Q: What is the target?

A: It is the BAG domain of BAG family molecular chaperone regulator 1 from Arabidopsis thaliana. The site is mostly helical, with a hydrophobic patch bordered by acidic residues.

Q: The target sequence is AISDISLEVDRLGGRVSAFEMVTKKGGKIAEKDLVTVIELLMNELIKLDAIVAEGDVKLQRKMQVKRVQNYVETLDALK

The starting nanobody, our first parent, is EVQLVESGGGLVQPGGSLTLSCAASGSVFDIHIMAWYRQAPGKKRELVAGISRLGHTLYMDSVKGRFTISRDNAKNSVYLQMNSLRAEDTAVYYCAAFKRIRRGLERYWGQGTLVTVSS

Computed backbone of the complex, before any changes:
Amino acid sequence: AISDISLEVDRLGGRVSAFEMVTKKGGKIAEKDLVTVIELLMNELIKLDAIVAEGDVKLQRKMQVKRVQNYVETLDALK
Amino acid sequence: EVQLVESGGGLVQPGGSLTLSCAASGSVFDIHIMAWYRQAPGKKRELVAGISRLGHTLYMDSVKGRFTISRDNAKNSVYLQMNSLRAEDTAVYYCAAFKRIRRGLERYWGQGTLVTVSS
């Protein structure tokens, strides 16, 4: 469960990095595209919240939550 | 504050269908995600399905192909169509709404509606 979420967060993170590159080069990103990735990241937060976890899995869950939060914050800054 | 009111629960035979409804009221402007959770006797509450304002859905594996979540943004309502019901689907079903906050989500719960699947 967490490994599937980690893979999806990796994929979404790749889209965030691509948006950052476009902005760095002076390009524009459609608001629709930014909001889409934000909503997909929020879906992963809901999946993470649903995991019953102890020990190492709890730590991995916390790490993924932090990753998602950072990506969402990055996307908000690009708006 | 957000208030959530569920309806549509009941008793159904295995293989049957039910539609659950949930209406949100109060401060509904910034609700981003609505979802259904369920809690079976002796178990923890678990996510069943979710849907974003833009219509992006998620489902837990055990319900994929049998349950469909949908949303009417104008009515601030979410629906769960449950088909091919099984005994293990018996639970109290809870509506949830998620407001976006700075670094995450704030969750609100309904009171729940009982679904019993029994022969």

How do they meet?

A: All structures and binding effects here are predictions, not experimental findings. With each chain numbered sequentially, binder His32, Ile33, Phe98 and Leu105 cover target Met42 and Ile46. CDR2 hydrogen-bonds to target Glu39, while CDR3 arginines pair with target Asp49, Glu73 and Asp76.

Q: What do the binder mutations R53Y and R103T do?

A: Arg53 grazes target Glu39; Arg103 bonds with target Gln69, Asn70 and Glu73. Computed binding holds level, so the parent stays. Thr103 rests against target Gln69, Val72 and Glu73, perhaps offsetting the lost bonds.

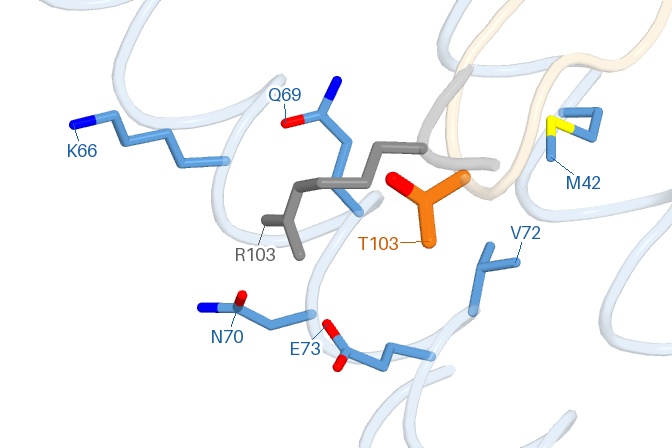
R103T near target Gln69, Val72 and Glu73, with the old side chain gray, the new orange and target residues blue. Here and below, any dashes link polar atoms that lie close in one sampled model; the text counts only contacts that most of the models share.

Q: And I33V with L54D?

A: Ile33 contacts target Met42 and Ile46; Leu54 meets target Glu39 through packing and a backbone hydrogen bond. Predicted affinity falls. No reliable pose emerges, but reduced hydrophobic cover or repulsion between acids could be responsible.

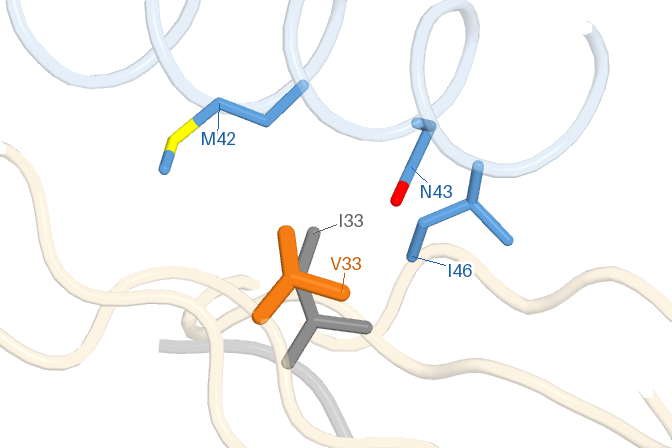
I33V beside target Met42 and Ile46.

Q: What about H32L, H56Y and R103T?

A: His32 touches target Met42, His56 target Leu40, and Arg103 the target's Gln69 region. The predicted effect is strongly negative. With the pose uncertain, contacts cannot explain why.

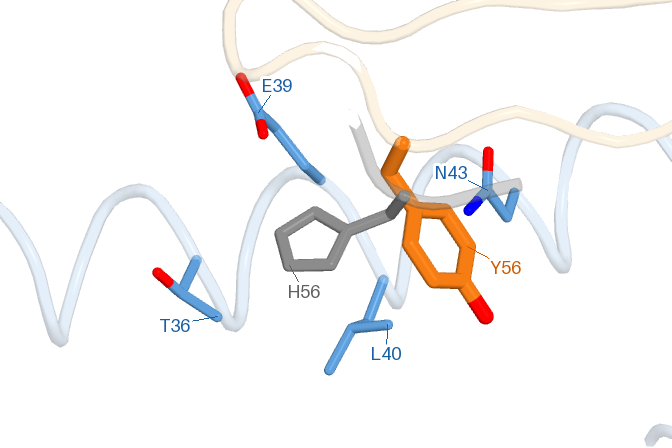
H56Y near target Thr36, Leu40 and Asn43.

Q: Suppose H56Y and R103T come with G104T?

A: His56 and Arg103 have those same contacts, and Gly104 skims target Leu45. Computed binding goes up sharply, making this candidate the parent. Tyr56 spans target Thr36 and Leu40, with a backbone hydrogen bond to target Asn43. Thr103 packs as before, while Thr104 makes little contact. The larger ring may help, and replacing glycine may steady CDR3, but neither effect is isolated.

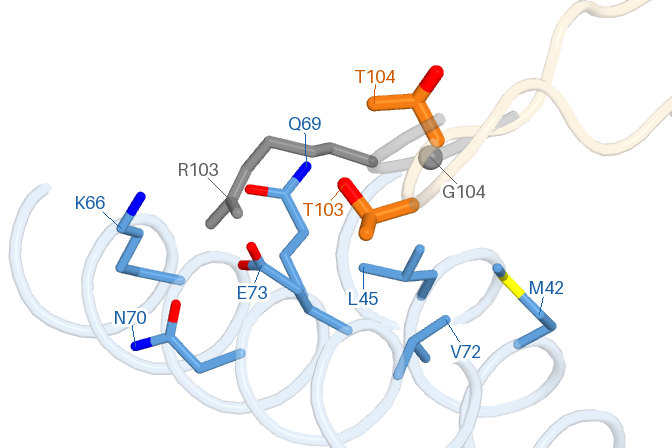
R103T and G104T near target Met42, Gln69 and Glu73.

Q: How do H32F, S52Y and L54K fare?

A: All three original residues contact target Glu39, Ser52 and Leu54 with hydrogen bonds. The mutations are predicted to destabilize the complex severely. There is no dependable pose, though tyrosine may be too bulky for serine's place.

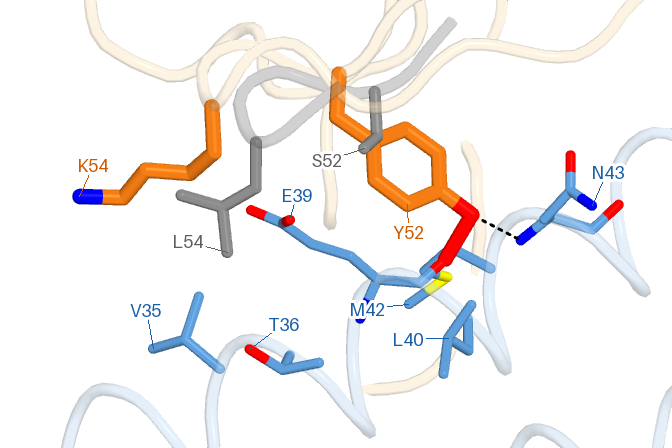
S52Y and L54K around target Glu39.

Q: What of G55D, F98W and R100H?

A: Gly55 brushes target Glu39, Phe98 meets target Ile46, and Arg100 lies on target Met42 while pairing with target Asp76. Predicted affinity falls steeply. Placement is unresolved; a lost salt bridge, crowding or added negative charge might each contribute.

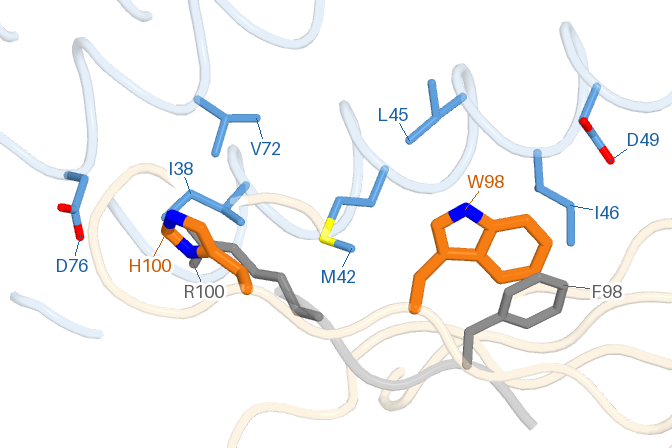
R100H and F98W near target Met42, Ile46 and Asp76.

Q: And Y56N with T57Q?

A: Tyr56 covers target Thr36 and Leu40; Thr57 hardly reaches target Asn43. The pair is predicted to be very damaging. Asn56 keeps the backbone bond and target Leu40 but loses target Thr36, and binder His32 leaves target Met42. That suggests the ring matters, despite new contacts from binder Arg53 and Leu54.

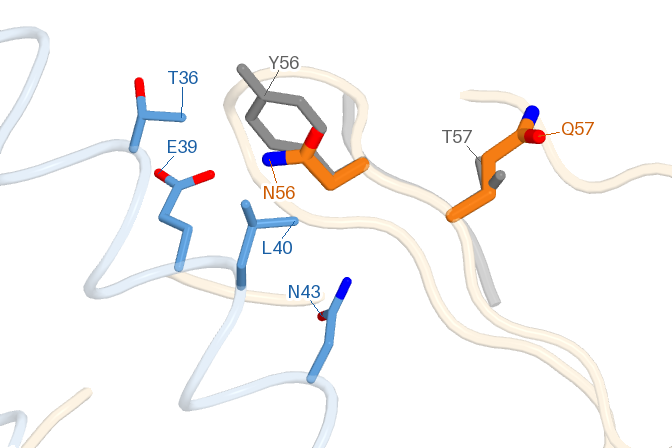
Y56N and T57Q near target Thr36, Leu40 and Asn43.

Q: What happens with H32N and T103R?

A: His32 sits against target Glu39 and Met42, Thr103 against target Gln69, Val72 and Glu73. Predicted affinity hardly moves. Asn32 loosens its contacts, while Arg103 regains the salt bridge to target Glu73; these changes may cancel, or both be minor.

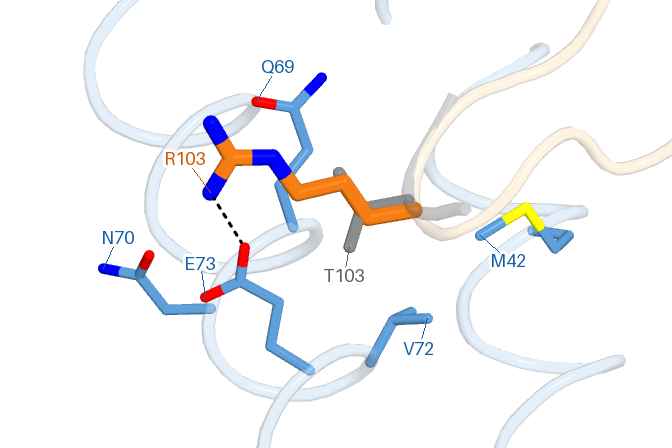
T103R beside target Gln69, Val72 and Glu73.

Q: How about T103A and T104R?

A: Thr103 has that same packing, and Thr104 just grazes target Met42 and Gln69. The predicted effect is slightly positive, and this becomes the parent. Ala103 loses target Glu73, Arg104 remains peripheral, and binder Arg100 gains target Ile38. Extra positive charge may suit the acidic surface.

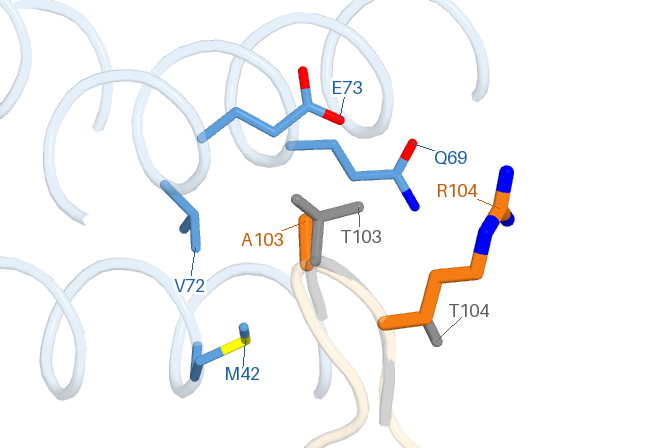
T103A and T104R near target Met42, Gln69 and Val72.

Q: What do R53K, G55K and A103H give?

A: Arg53 and Gly55 lie at the fringe of target Glu39; Ala103 contacts target Gln69 and Val72. Computed binding goes down. The replacements keep similar contacts, binder Arg100 loses target Ile38, and binder Leu54 gains target Val35, leaving no clear cause.

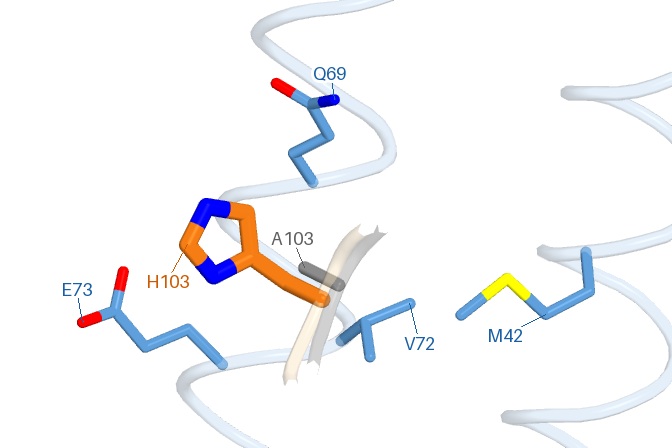
A103H beside target Gln69 and Val72.

Q: And H32L with A103P?

A: His32 rests on target Met42, Ala103 on target Gln69 and Val72. Predicted affinity falls a long way. No trustworthy pose is available to explain it.

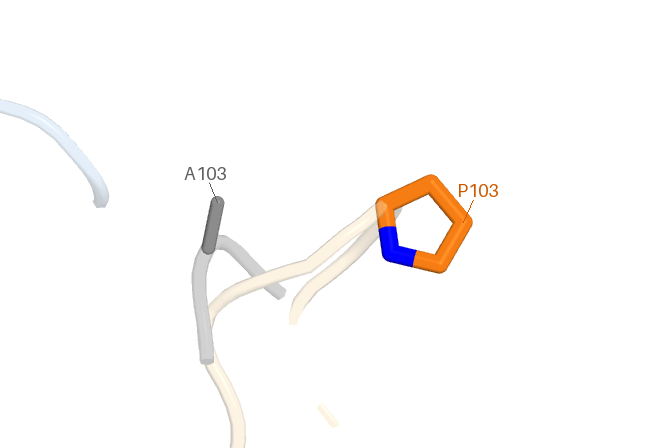
A103P, with the old binder overlaid on the new pose and no target residue near enough to draw.

Q: What about R100V and R104N?

A: Arg100 contacts target Ile38 and Met42 and pairs with target Asp76; Arg104 scarcely touches the target. This candidate is predicted to destabilize the complex greatly. Its pose is uncertain, but losing the salt bridge is a plausible cause, as with R100H.

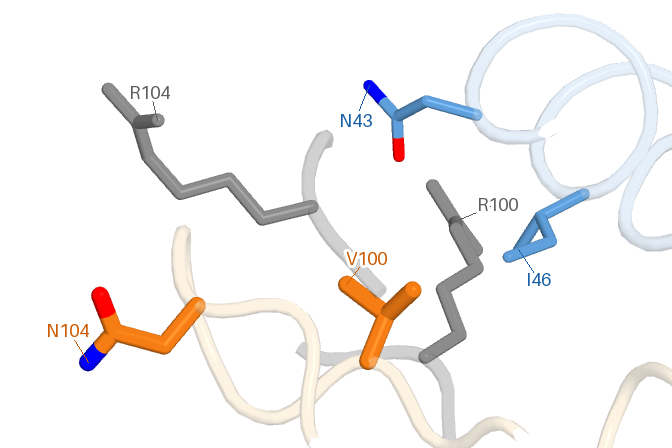
R100V and R104N, with the old binder overlaid on the new pose, near target Asn43 and Ile46.

Q: How do H32A, R53Y and A103P compare?

A: His32 meets target Met42, Arg53 skims target Glu39, and Ala103 meets target Gln69 and Val72. The set is predicted to be tolerated, without displacing the parent. Ala32 retains its contact, Pro103 touches target Gln69 and Glu73, and binder Arg102 pairs with target Asp76. Proline can apparently fit here.

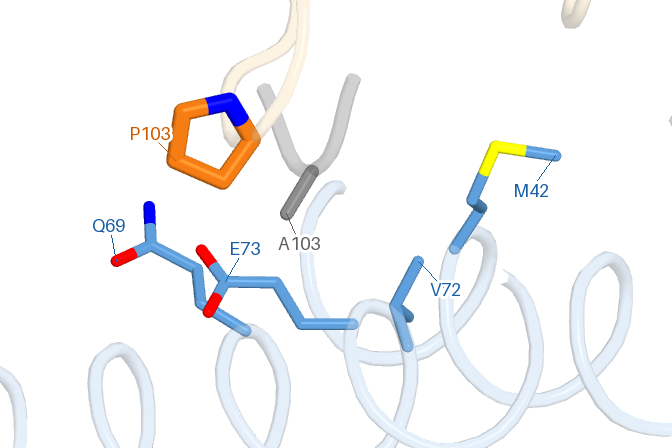
A103P near target Gln69 and Glu73.

Q: And R53S with T57P?

A: Arg53 and Thr57 only brush target Glu39 and Asn43, respectively. Computed binding is about unchanged, and the parent stays. Ser53 hydrogen-bonds to target Glu39 while Pro57 remains marginal, so an extra bond need not bring a gain.

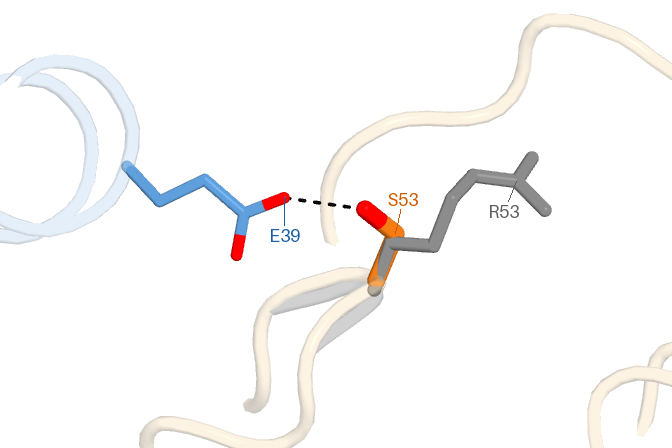
R53S beside target Glu39.

Q: What follows from H32R and G55R?

A: His32 lies on target Met42; Gly55 grazes target Glu39. The predicted effect is neutral, so neither is kept. Arg32 retains the packing and pairs with target Glu39, which Arg55 hardly reaches. The cost of shedding water may offset the new salt bridge.

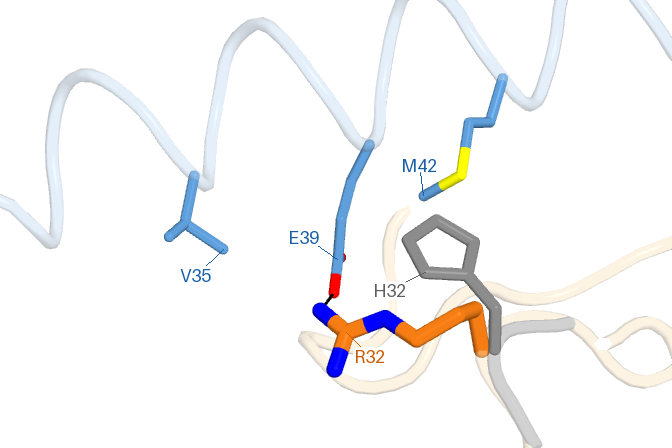
H32R near target Glu39 and Met42.

Q: What about H32L, T57P and A103T?

A: His32 contacts target Met42, Thr57 skims target Asn43, and Ala103 contacts target Gln69 and Val72. Predicted affinity rises, giving a new parent. Leu32 adds target Glu39 and Thr103 adds target Glu73, though binder Arg100 loses target Ile38. Pro57 makes little contact but may stiffen CDR2. Since Leu32 also appears in two much poorer candidates, any benefit from it probably depends on context.

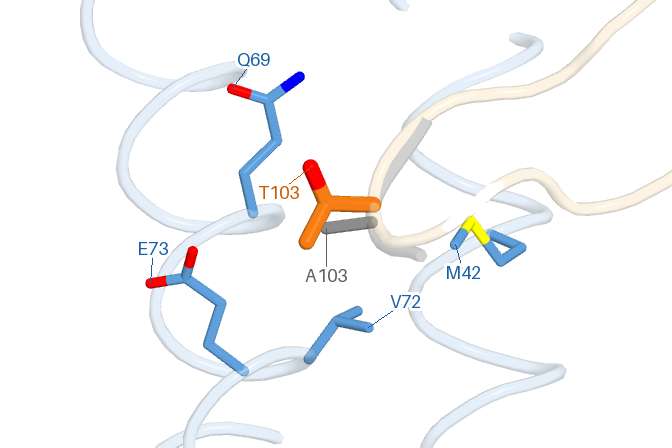
A103T beside target Gln69, Val72 and Glu73.

Q: Which candidate is best overall?

A: That one, carrying H32L, H56Y, T57P, R103T and G104R. Its computed binding is far above the start's, and its interface is confidently modelled. Its sequence is EVQLVESGGGLVQPGGSLTLSCAASGSVFDILIMAWYRQAPGKKRELVAGISRLGYPLYMDSVKGRFTISRDNAKNSVYLQMNSLRAEDTAVYYCAAFKRIRTRLERYWGQGTLVTVSS

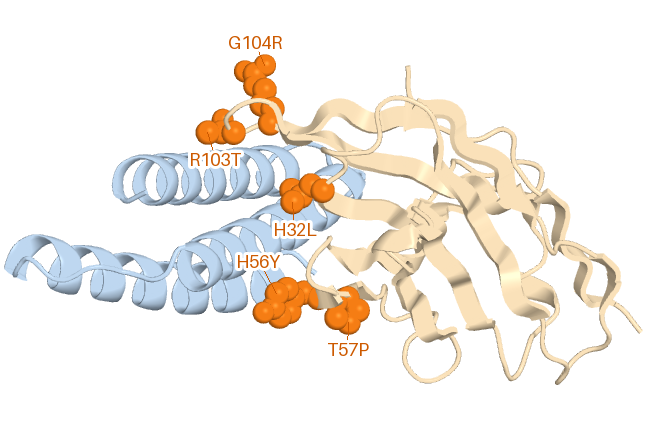
The final complex, with the target pale blue, the binder pale orange and side chains that differ from the start as orange spheres.

Q: What does this target want from a binder?

A: The predictions favor hydrophobic cover over target Met42 and Ile46, supplied by binder Leu32, Ile33, Leu47, Leu58, Phe98 and Leu105. In CDR2, they favor small, polar Ser52 and nonpolar Leu54 at target Glu39, with aromatic Tyr56 across target Thr36 and Leu40. In CDR3, they favor Arg100 and Arg107 opposite target Asp76 and Asp49, while position 103 accepts several side chains.

Changes to avoid in the binder appear to be bulk at 52, charge at 54, and loss of Tyr56 or Arg100. Each occurs alongside other mutations, so these cautions remain inferences.